This site asks a binder to cover exposed hydrophobic side chains on a set of strands while also satisfying the charged and polar groups among and around them. The target is an immunity protein 52 domain-containing protein from Herbaspirillum, possibly a single domain of it, and the binder is a 72-residue helical minibinder. All structures and binding effects here are model predictions, not experimental findings.

Target sequence: MNIKFPYRSGIESLPSIYEHLKQLWQVAMLLDTIGMPLEDWCPPADTPDNARRNVAFDKNGPSPAAVAIFHEEEKADPSEKFRILGVWNGKEDDGGAVLLHKLSIASNHSRSSFELNSKGVQALEKKENIVQIINTLLEIFPAPFIQVSPPPYATRHAVFEDHPGVGWMLYLPEILTPAQVPEAPELIPVLDKDNKRKGTIVVSVPNETFSVKNKEHVKVANAIEIRLADQDLLPRFSNL

Starting binder: DEDVEETLAMLREVLKDVGIPEEEKEELAKVRVAMEENPLLYAILYKKMIKVVDKYVEDAEIFERVYRILVR

Here is the predicted structure of the unmutated complex.
Amino acid sequence: MNIKFPYRSGIESLPSIYEHLKQLWQVAMLLDTIGMPLEDWCPPADTPDNARRNVAFDKNGPSPAAVAIFHEEEKADPSEKFRILGVWNGKEDDGGAVLLHKLSIASNHSRSSFELNSKGVQALEKKENIVQIINTLLEIFPAPFIQVSPPPYATRHAVFEDHPGVGWMLYLPEILTPAQVPEAPELIPVLDKDNKRKGTIVVSVPNETFSVKNKEHVKVANAIEIRLADQDLLPRFSNL
Amino acid sequence: DEDVEETLAMLREVLKDVGIPEEEKEELAKVRVAMEENPLLYAILYKKMIKVVDKYVEDAEIFERVYRILVR
Repeated sequence: MNIKFPYRSGIESLPSIYEHLKQLWQVAMLLDTIGMPLEDWCPPADTPDNARRNVAFDKNGPSPAAVAIFHEEEKADPSEKFRILGVWNGKEDDGGAVLLHKLSIASNHSRSSFELNSKGVQALEKKENIVQIINTLLEIFPAPFIQVSPPPYATRHAVFEDHPGVGWMLYLPEILTPAQVPEAPELIPVLDKDNKRKGTIVVSVPNETFSVKNKEHVKVANAIEIRLADQDLLPRFSNL
Repeated sequence: DEDVEETLAMLREVLKDVGIPEEEKEELAKVRVAMEENPLLYAILYKKMIKVVDKYVEDAEIFERVYRILVR
């Protein structure tokens, strides 16, 4: 299951590695509450055993070891335009996951992006957990939308190249009604700090995990994408 | 391999006017497919892949089209 979005940070210069890595730590703190242990995350290395020698996070934030590792990588290949931080949960087979964050400055030609990439993580196969992750991501990042789908939905099954796919779920910063998108079996309101609606999570399959192998799941997700595009409610990647 | 050739065909079209070696396009396609199958490879290869694209692509629209092929 993958959770991802591009965005514009609006920053003029890159923060410290510690402050940048702290954004991923906030996500990992939520993931710990849903069965993905905080202490499993490690900075990547040349071998699995070397990666597992250092934890990326503890309960207080990014670990000194992870900060030092990313500092050394940056010294070897410096950039003032963007920085990529990634952490792996130490599992090579089913249960493996990666948090990736590309942070770009406002003057850079490329956007920022966040991704939680996973394979066979049962915690990420529960709708209620995904909703919590979406809410946490919206507190940390100025996400223009958030895509939730298993691979290869976005590459092989999504209807449009220049629009996000629905897949299992799509967060939009729009207050959607059932009349606007009758093909969607569920619309979950997203509330701000004042309990006012700020957006909607569109759900294609409300009662089980979305699978690209189920033609009916893909058909519903595609129908929602077409409806949203027809209503001019589906954002374009090229307009971000 | 079919996935590699499909990805490579998309990369060739978007990058047709960019001075990027054919070998780099082939490697990007292979890395992309390998990353889908293994989360550890994703963590290692993502940064390397994006830095290769940034080396050759300065046009924002072309960069974003390549990025969507590779990362989606």

At the outset, binder helix 3 lies across target I84, V98 and L100, while helix 4 meets target H109 to S113. Each variant is built on the best design so far and compared with it.

The first variant is E36D+V57Q+F63W. E36 in helix 2 has no steady contact, the backbone of loop residue V57 hydrogen-bonds to target H109, and F63 in helix 4 rests on target H109 and S110. Adding these substitutions should make binding weaker. D36 reaches target P151, but the backbone bond disappears and W63 keeps only target H109. Binder D54 also loses its bond to that histidine, suggesting a disturbed fit around it.

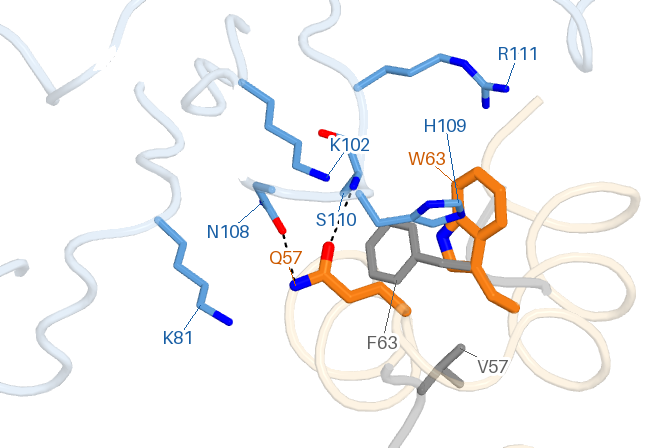
F63W and V57Q near target H109 and S110, with old side chains gray, new ones orange and target residues blue. In every panel, a dashed line is a polar contact in that particular model; the description keeps to bonds found in a majority of the models.

M35K changes a helix 2 methionine with no steady target contact. Its predicted consequence is greatly strengthened binding, and it is carried forward. K35 forms a salt bridge with target E115, lies against target N117 and P151, and bonds to N117 through its backbone. Binder R32 and E36 also engage target T155 and R156. Pairing with the glutamate probably anchors helix 2, outweighing the nearby positive charge of target K4 and binder V71's lost backbone bond to it.

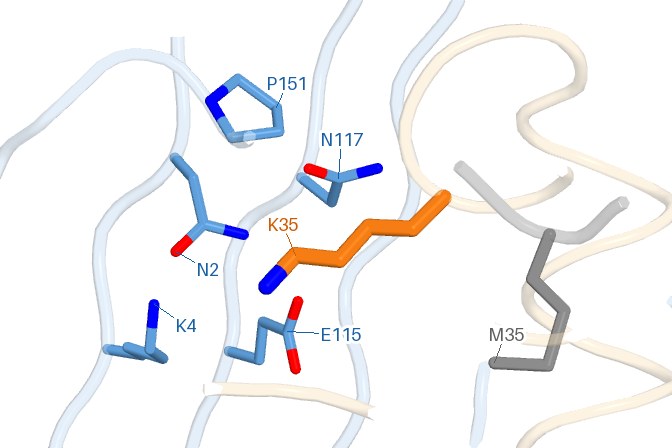
M35K with target K4, E115, N117 and P151.

P39L replaces a helix 3 proline that sits on target G96 and A97. The predicted result is neutral, so proline stays. Leucine keeps both contacts and adds target S118, but binder A43 leaves target V98, perhaps offsetting the gain.

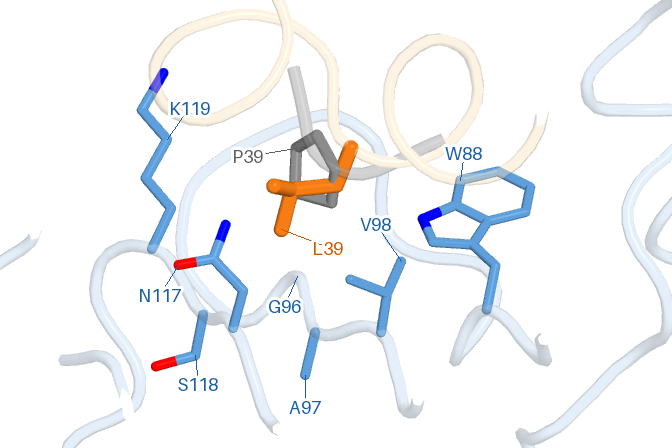
P39L beside target G96, A97 and S118.

In Y46M+R68K, the helix 3 tyrosine covers target I84 and L100 and hydrogen-bonds to target S113, while the helix 4 arginine leans on target F237. The prediction is that binding falls sharply. M46 retains only target L100, and K68 trades target F237 for a salt bridge with target D162. Losing the tyrosine's ring and hydroxyl is a plausible cause, though the substitutions are not separated.

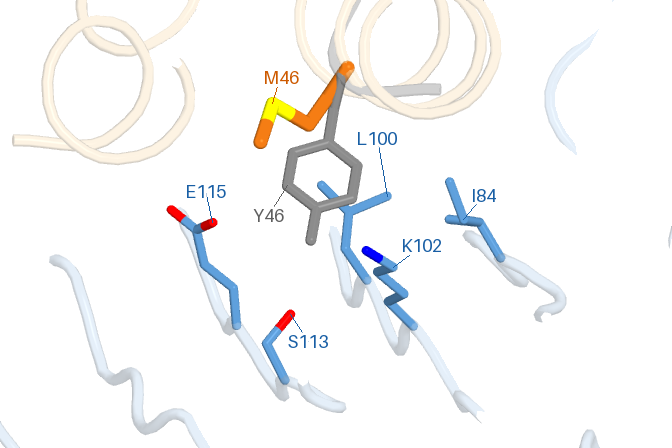
Y46M with target I84, L100 and S113.

L40V+A43D+K51L alters helix 3, where L40 touches target P44, P48 and W88, A43 touches target V98, and K51 pairs with target D77. These substitutions should make binding much weaker. The variant has no reliable placement, so its contacts are unknown. A carboxylate against a hydrophobic surface, a shorter side chain at 40 and a lost salt bridge could each contribute.

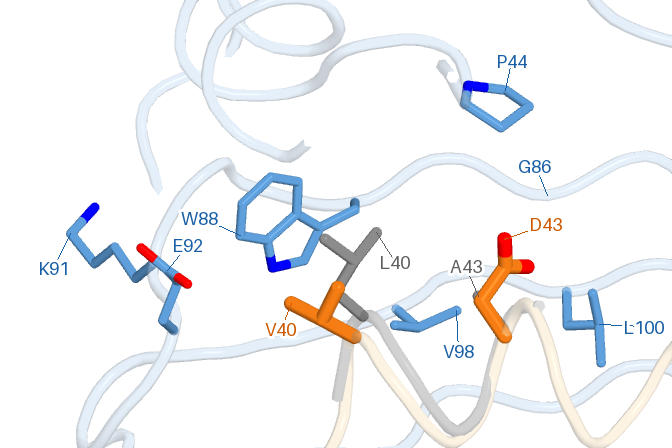
L40V and A43D near target P44, W88 and V98.

Next comes E36L+L40I+R72L. E36 touches target P152 and pairs with target R156, L40 sits as before, and terminal R72 hydrogen-bonds to the backbone of target A154 and F160. The expected consequence is greatly weakened binding. L36 meets target P151 and P152, I40 keeps target W88 but leaves P44 and P48, and L72 moves to target K4, P6 and F237. The new packing apparently cannot repay the lost polar bonds and proline contacts.

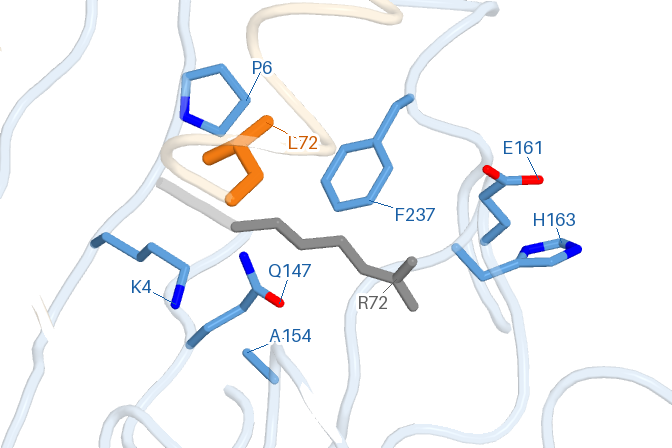
R72L among target K4, P6, A154 and F237.

E36Q+E37Y+Y42Q involves that same E36, its neighbor E37, which grazes target K119, and Y42 in helix 3, which lies on target L100, E115 and N117 and hydrogen-bonds to E115. This is a large predicted setback, with no trustworthy bound structure. Removing an aromatic ring and a salt bridge together may be too costly, but neither can be singled out.

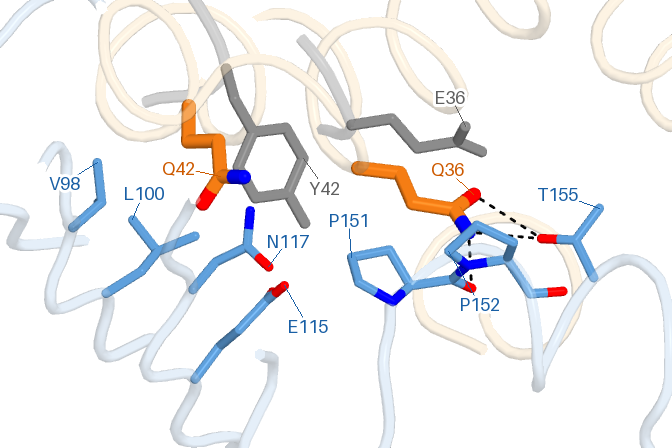
Y42Q and E36Q near target L100, E115, N117 and P152.

In R32H+E58S+V71T, R32 of helix 2 rests on target T155, loop residue E58 brushes target H109, and V71 of helix 4 scarcely meets target K4 and E115. Predicted binding is up, and all three are carried forward. H32 and S58 keep similar contacts, while T71 restores the backbone bond to target K4. Binder Y67 gains packing on target S113, and binder R68 pairs with target D162. Helix 4 may sit better, though no single substitution can take the credit.

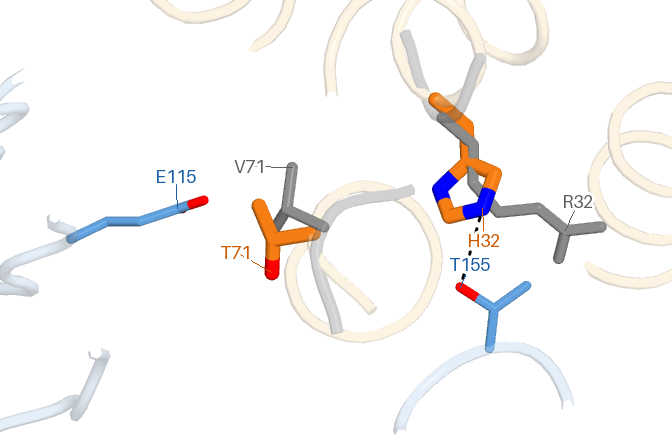
V71T and R32H with target E115 and T155.

L40H+S58D changes the leucine on target P44, P48 and W88 and the serine skimming target H109. The pair should make binding no different, and is not adopted. H40 keeps the leucine's partners, adds target A51 and hydrogen-bonds to the backbone of target A45, while D58 stays peripheral. The cost of desolvating histidine may cancel its new bond.

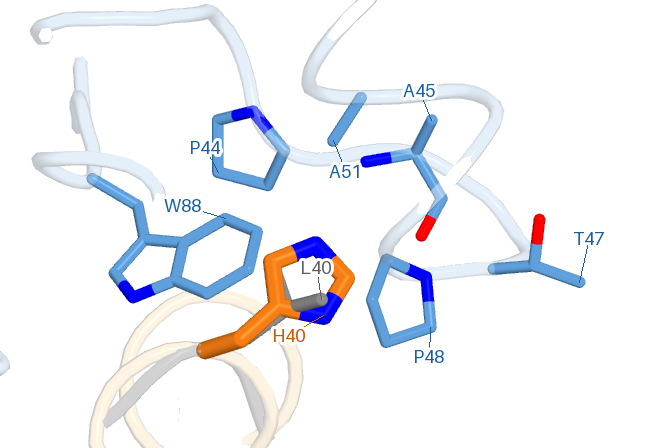
L40H among target P44, A45, P48, A51 and W88.

Y46W+K51E+A60Q replaces the tyrosine bonded to target S113, the lysine engaging target D77 and F82, and a helix 4 alanine against target H109. The modelled consequence is weakened binding. W46 extends to target H101 and K102 but loses the serine bond, Q60 bonds to target H109, and E51 faces the like charge of target D77. Repulsion and the missing hydroxyl probably outweigh the additions.

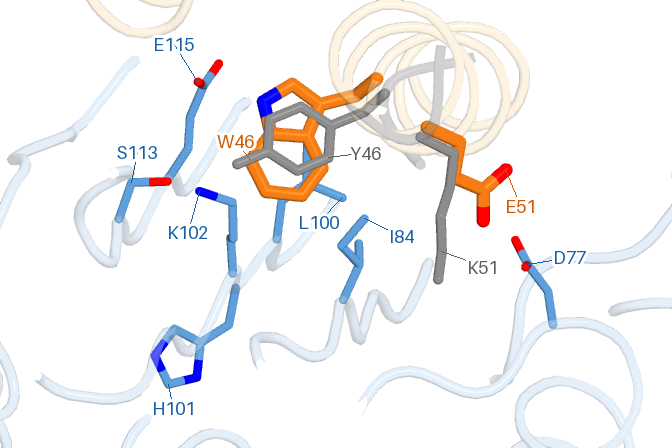
Y46W and K51E with target D77, I84, L100 and S113.

Y42F removes only the hydroxyl that bonds to target E115, leaving the ring that covers target L100, E115 and N117. The prediction is a major setback. F42 keeps that packing, but the hydrogen bond is gone, and binder K35, D54 and F63 also lose interactions. This isolated change suggests that the glutamate needs a polar partner when a ring covers it.

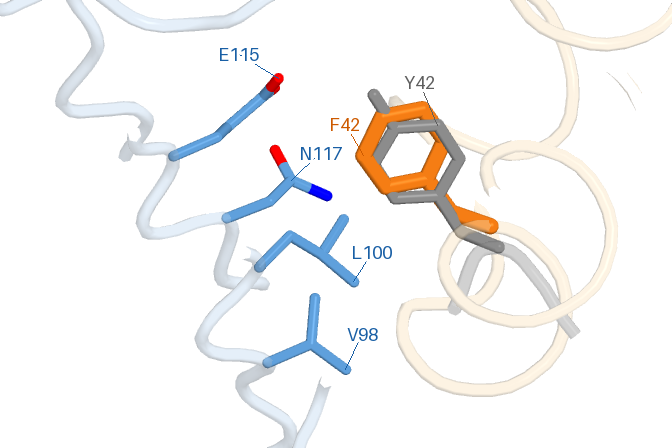
Y42F with target V98, L100, E115 and N117.

K51R+Y67N alters the lysine at target D77 and F82 and a helix 4 tyrosine that touches and hydrogen-bonds to target S113. Here, computed binding is down. R51 preserves the salt bridge but loses target F82 and the bond to the D77 backbone, while N67 makes no lasting contact. Asparagine is probably too short, though the arginine may share the blame.

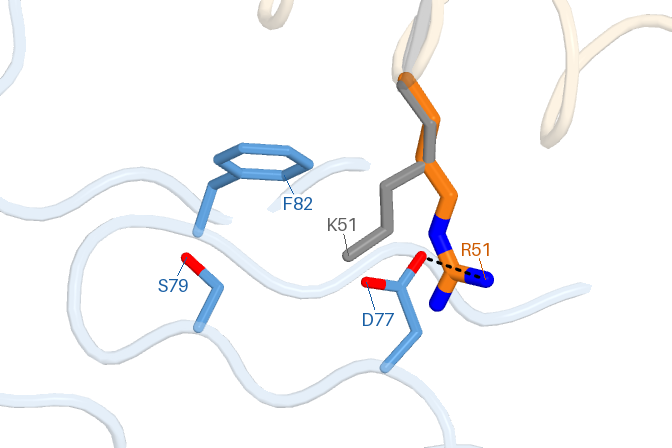
K51R beside target D77, S79 and F82.

L40H now appears alone, again replacing the leucine on target P44, P48 and W88. It should leave binding about the same, so leucine stays. Histidine again adds target A51 and the bond to the target A45 backbone, suggesting that either side chain suits this pocket.

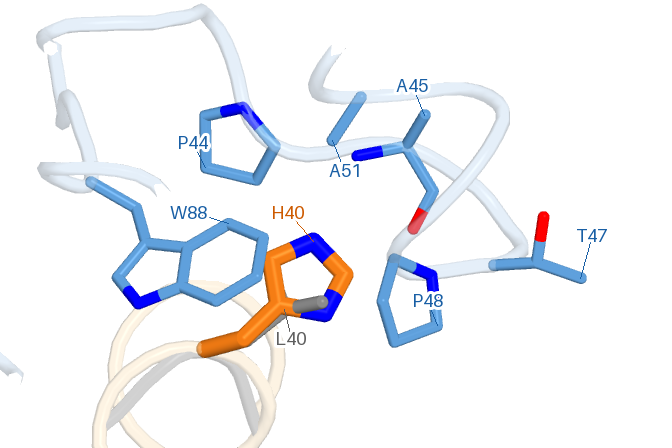
L40H with target P44, A45, P48 and W88.

In H32R+E64D, H32 lies on target T155, while E64 in helix 4 packs against target R111, forms a salt bridge with it and bonds to its backbone. The predicted consequence is strengthened binding, and both are kept. The restored R32 hydrogen-bonds to target T155, and D64 retains only the salt bridge. Binder E6 replaces binder D3 at target R156, and binder R68 bonds to the target E161 backbone. These new bonds may help, but the contacts do not reveal which substitution matters.

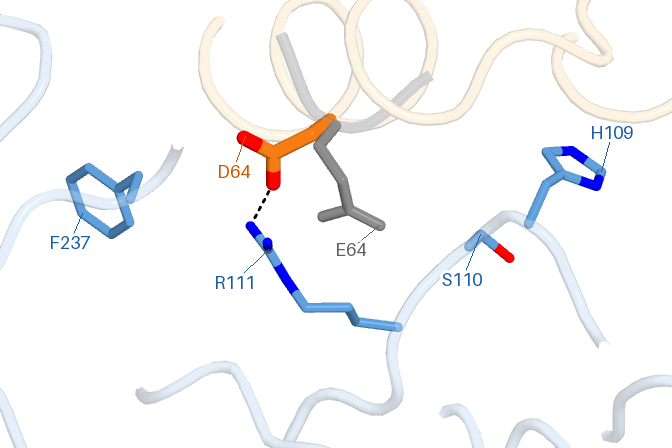
E64D near target H109, S110, R111 and F237.

L40H+S58P revisits the leucine at target P44, P48 and W88 and the serine at the fringe of target H109. The expected change is neutral, and neither is retained. H40 repeats its earlier contacts and adds target T47, while P58 remains marginal. Binder E6 and D54 lose their bonds to target R156 and H109, possibly balancing any gain.

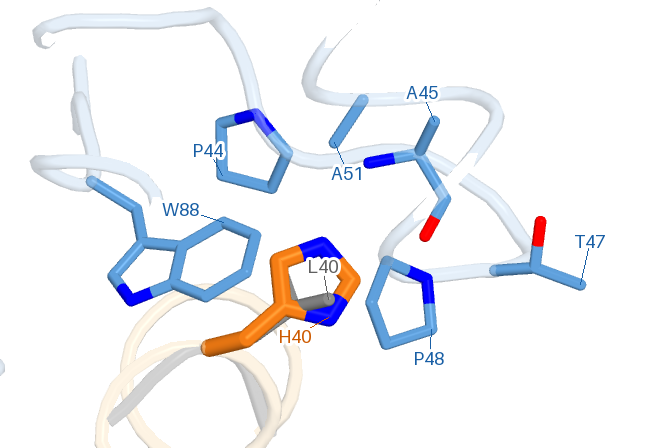
L40H with target P44, A45, T47, P48 and W88.

K47G+I50N+F63N targets K47, which pairs with target E73 and touches I84; I50, on target F82, I84 and K102; and F63, on target K102, H109 and S110. Predicted binding is far down. G47 loses the salt bridge, N50 leaves target F82, and N63 leaves target K102. The likely cost is poorer hydrophobic cover and charge pairing, and glycine may also loosen helix 3.

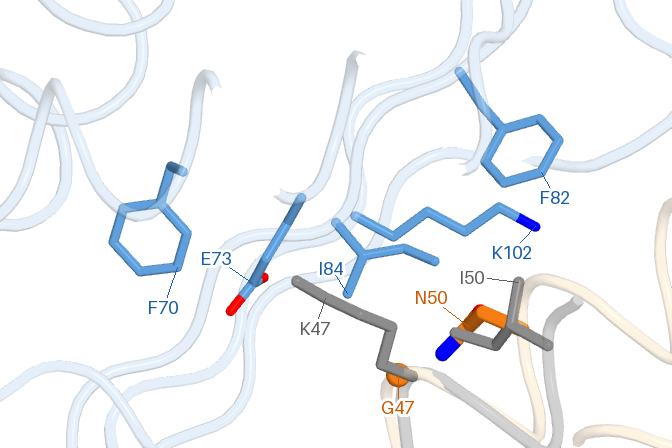
I50N and K47G near target E73, F82, I84 and K102.

In E2S+R32Y+K35I, E2 of helix 1 barely reaches target R156, R32 bonds to target T155, and K35 engages target E115, N117 and P151. These substitutions should make binding far weaker, and no dependable pose emerges. Isoleucine cannot form the lysine's salt bridge, a likely cause given the effect of M35K, although the other changes may contribute.

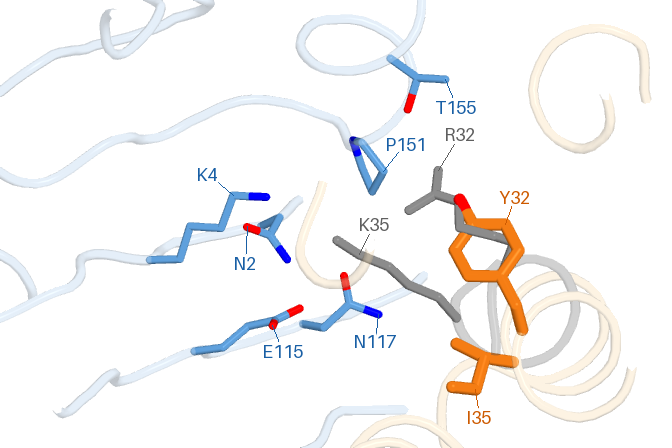
K35I and R32Y laid onto the earlier design's pose, near target E115, N117, P151 and T155.

The best design overall carries M35K+E58S+E64D+V71T. It is predicted to bind far better than the start, with a confidently modelled interface.

Final binder: DEDVEETLAMLREVLKDVGIPEEEKEELAKVRVAKEENPLLYAILYKKMIKVVDKYVSDAEIFDRVYRILTR

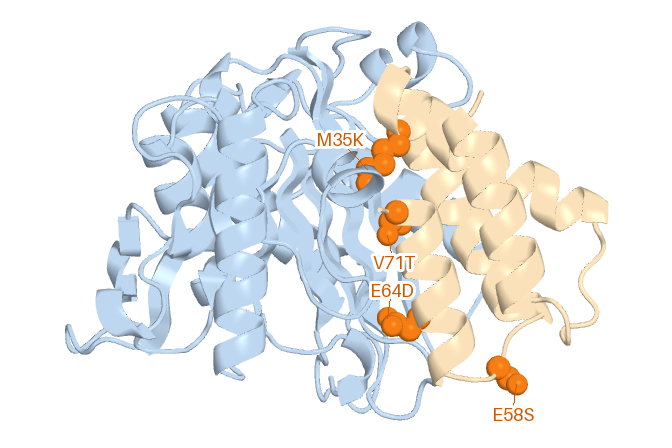
The final complex, with the target pale blue, the binder pale orange and side chains differing from the start as orange spheres.

The predictions favor, above all, polar partners for target E115: lysine at binder position 35 and tyrosine at 42, each supported by a single substitution. Evidence from combined substitutions favors tyrosines at binder 46 and 67 for target S113, and hydrophobic side chains at 50 and 63 for the surface spanning target F82, I84, K102 and H109. It also supports lysines at binder 47 and 51 for target E73 and D77, and the best design keeps an acid at 64 for target R111. Binder position 39 accepts proline or leucine, 40 accepts leucine or histidine, and 58 appears tolerant. The predictions argue against removing the tyrosine hydroxyl at 42 and, less directly, against acids at 43 or 51 and trading salt bridges for hydrophobic bulk.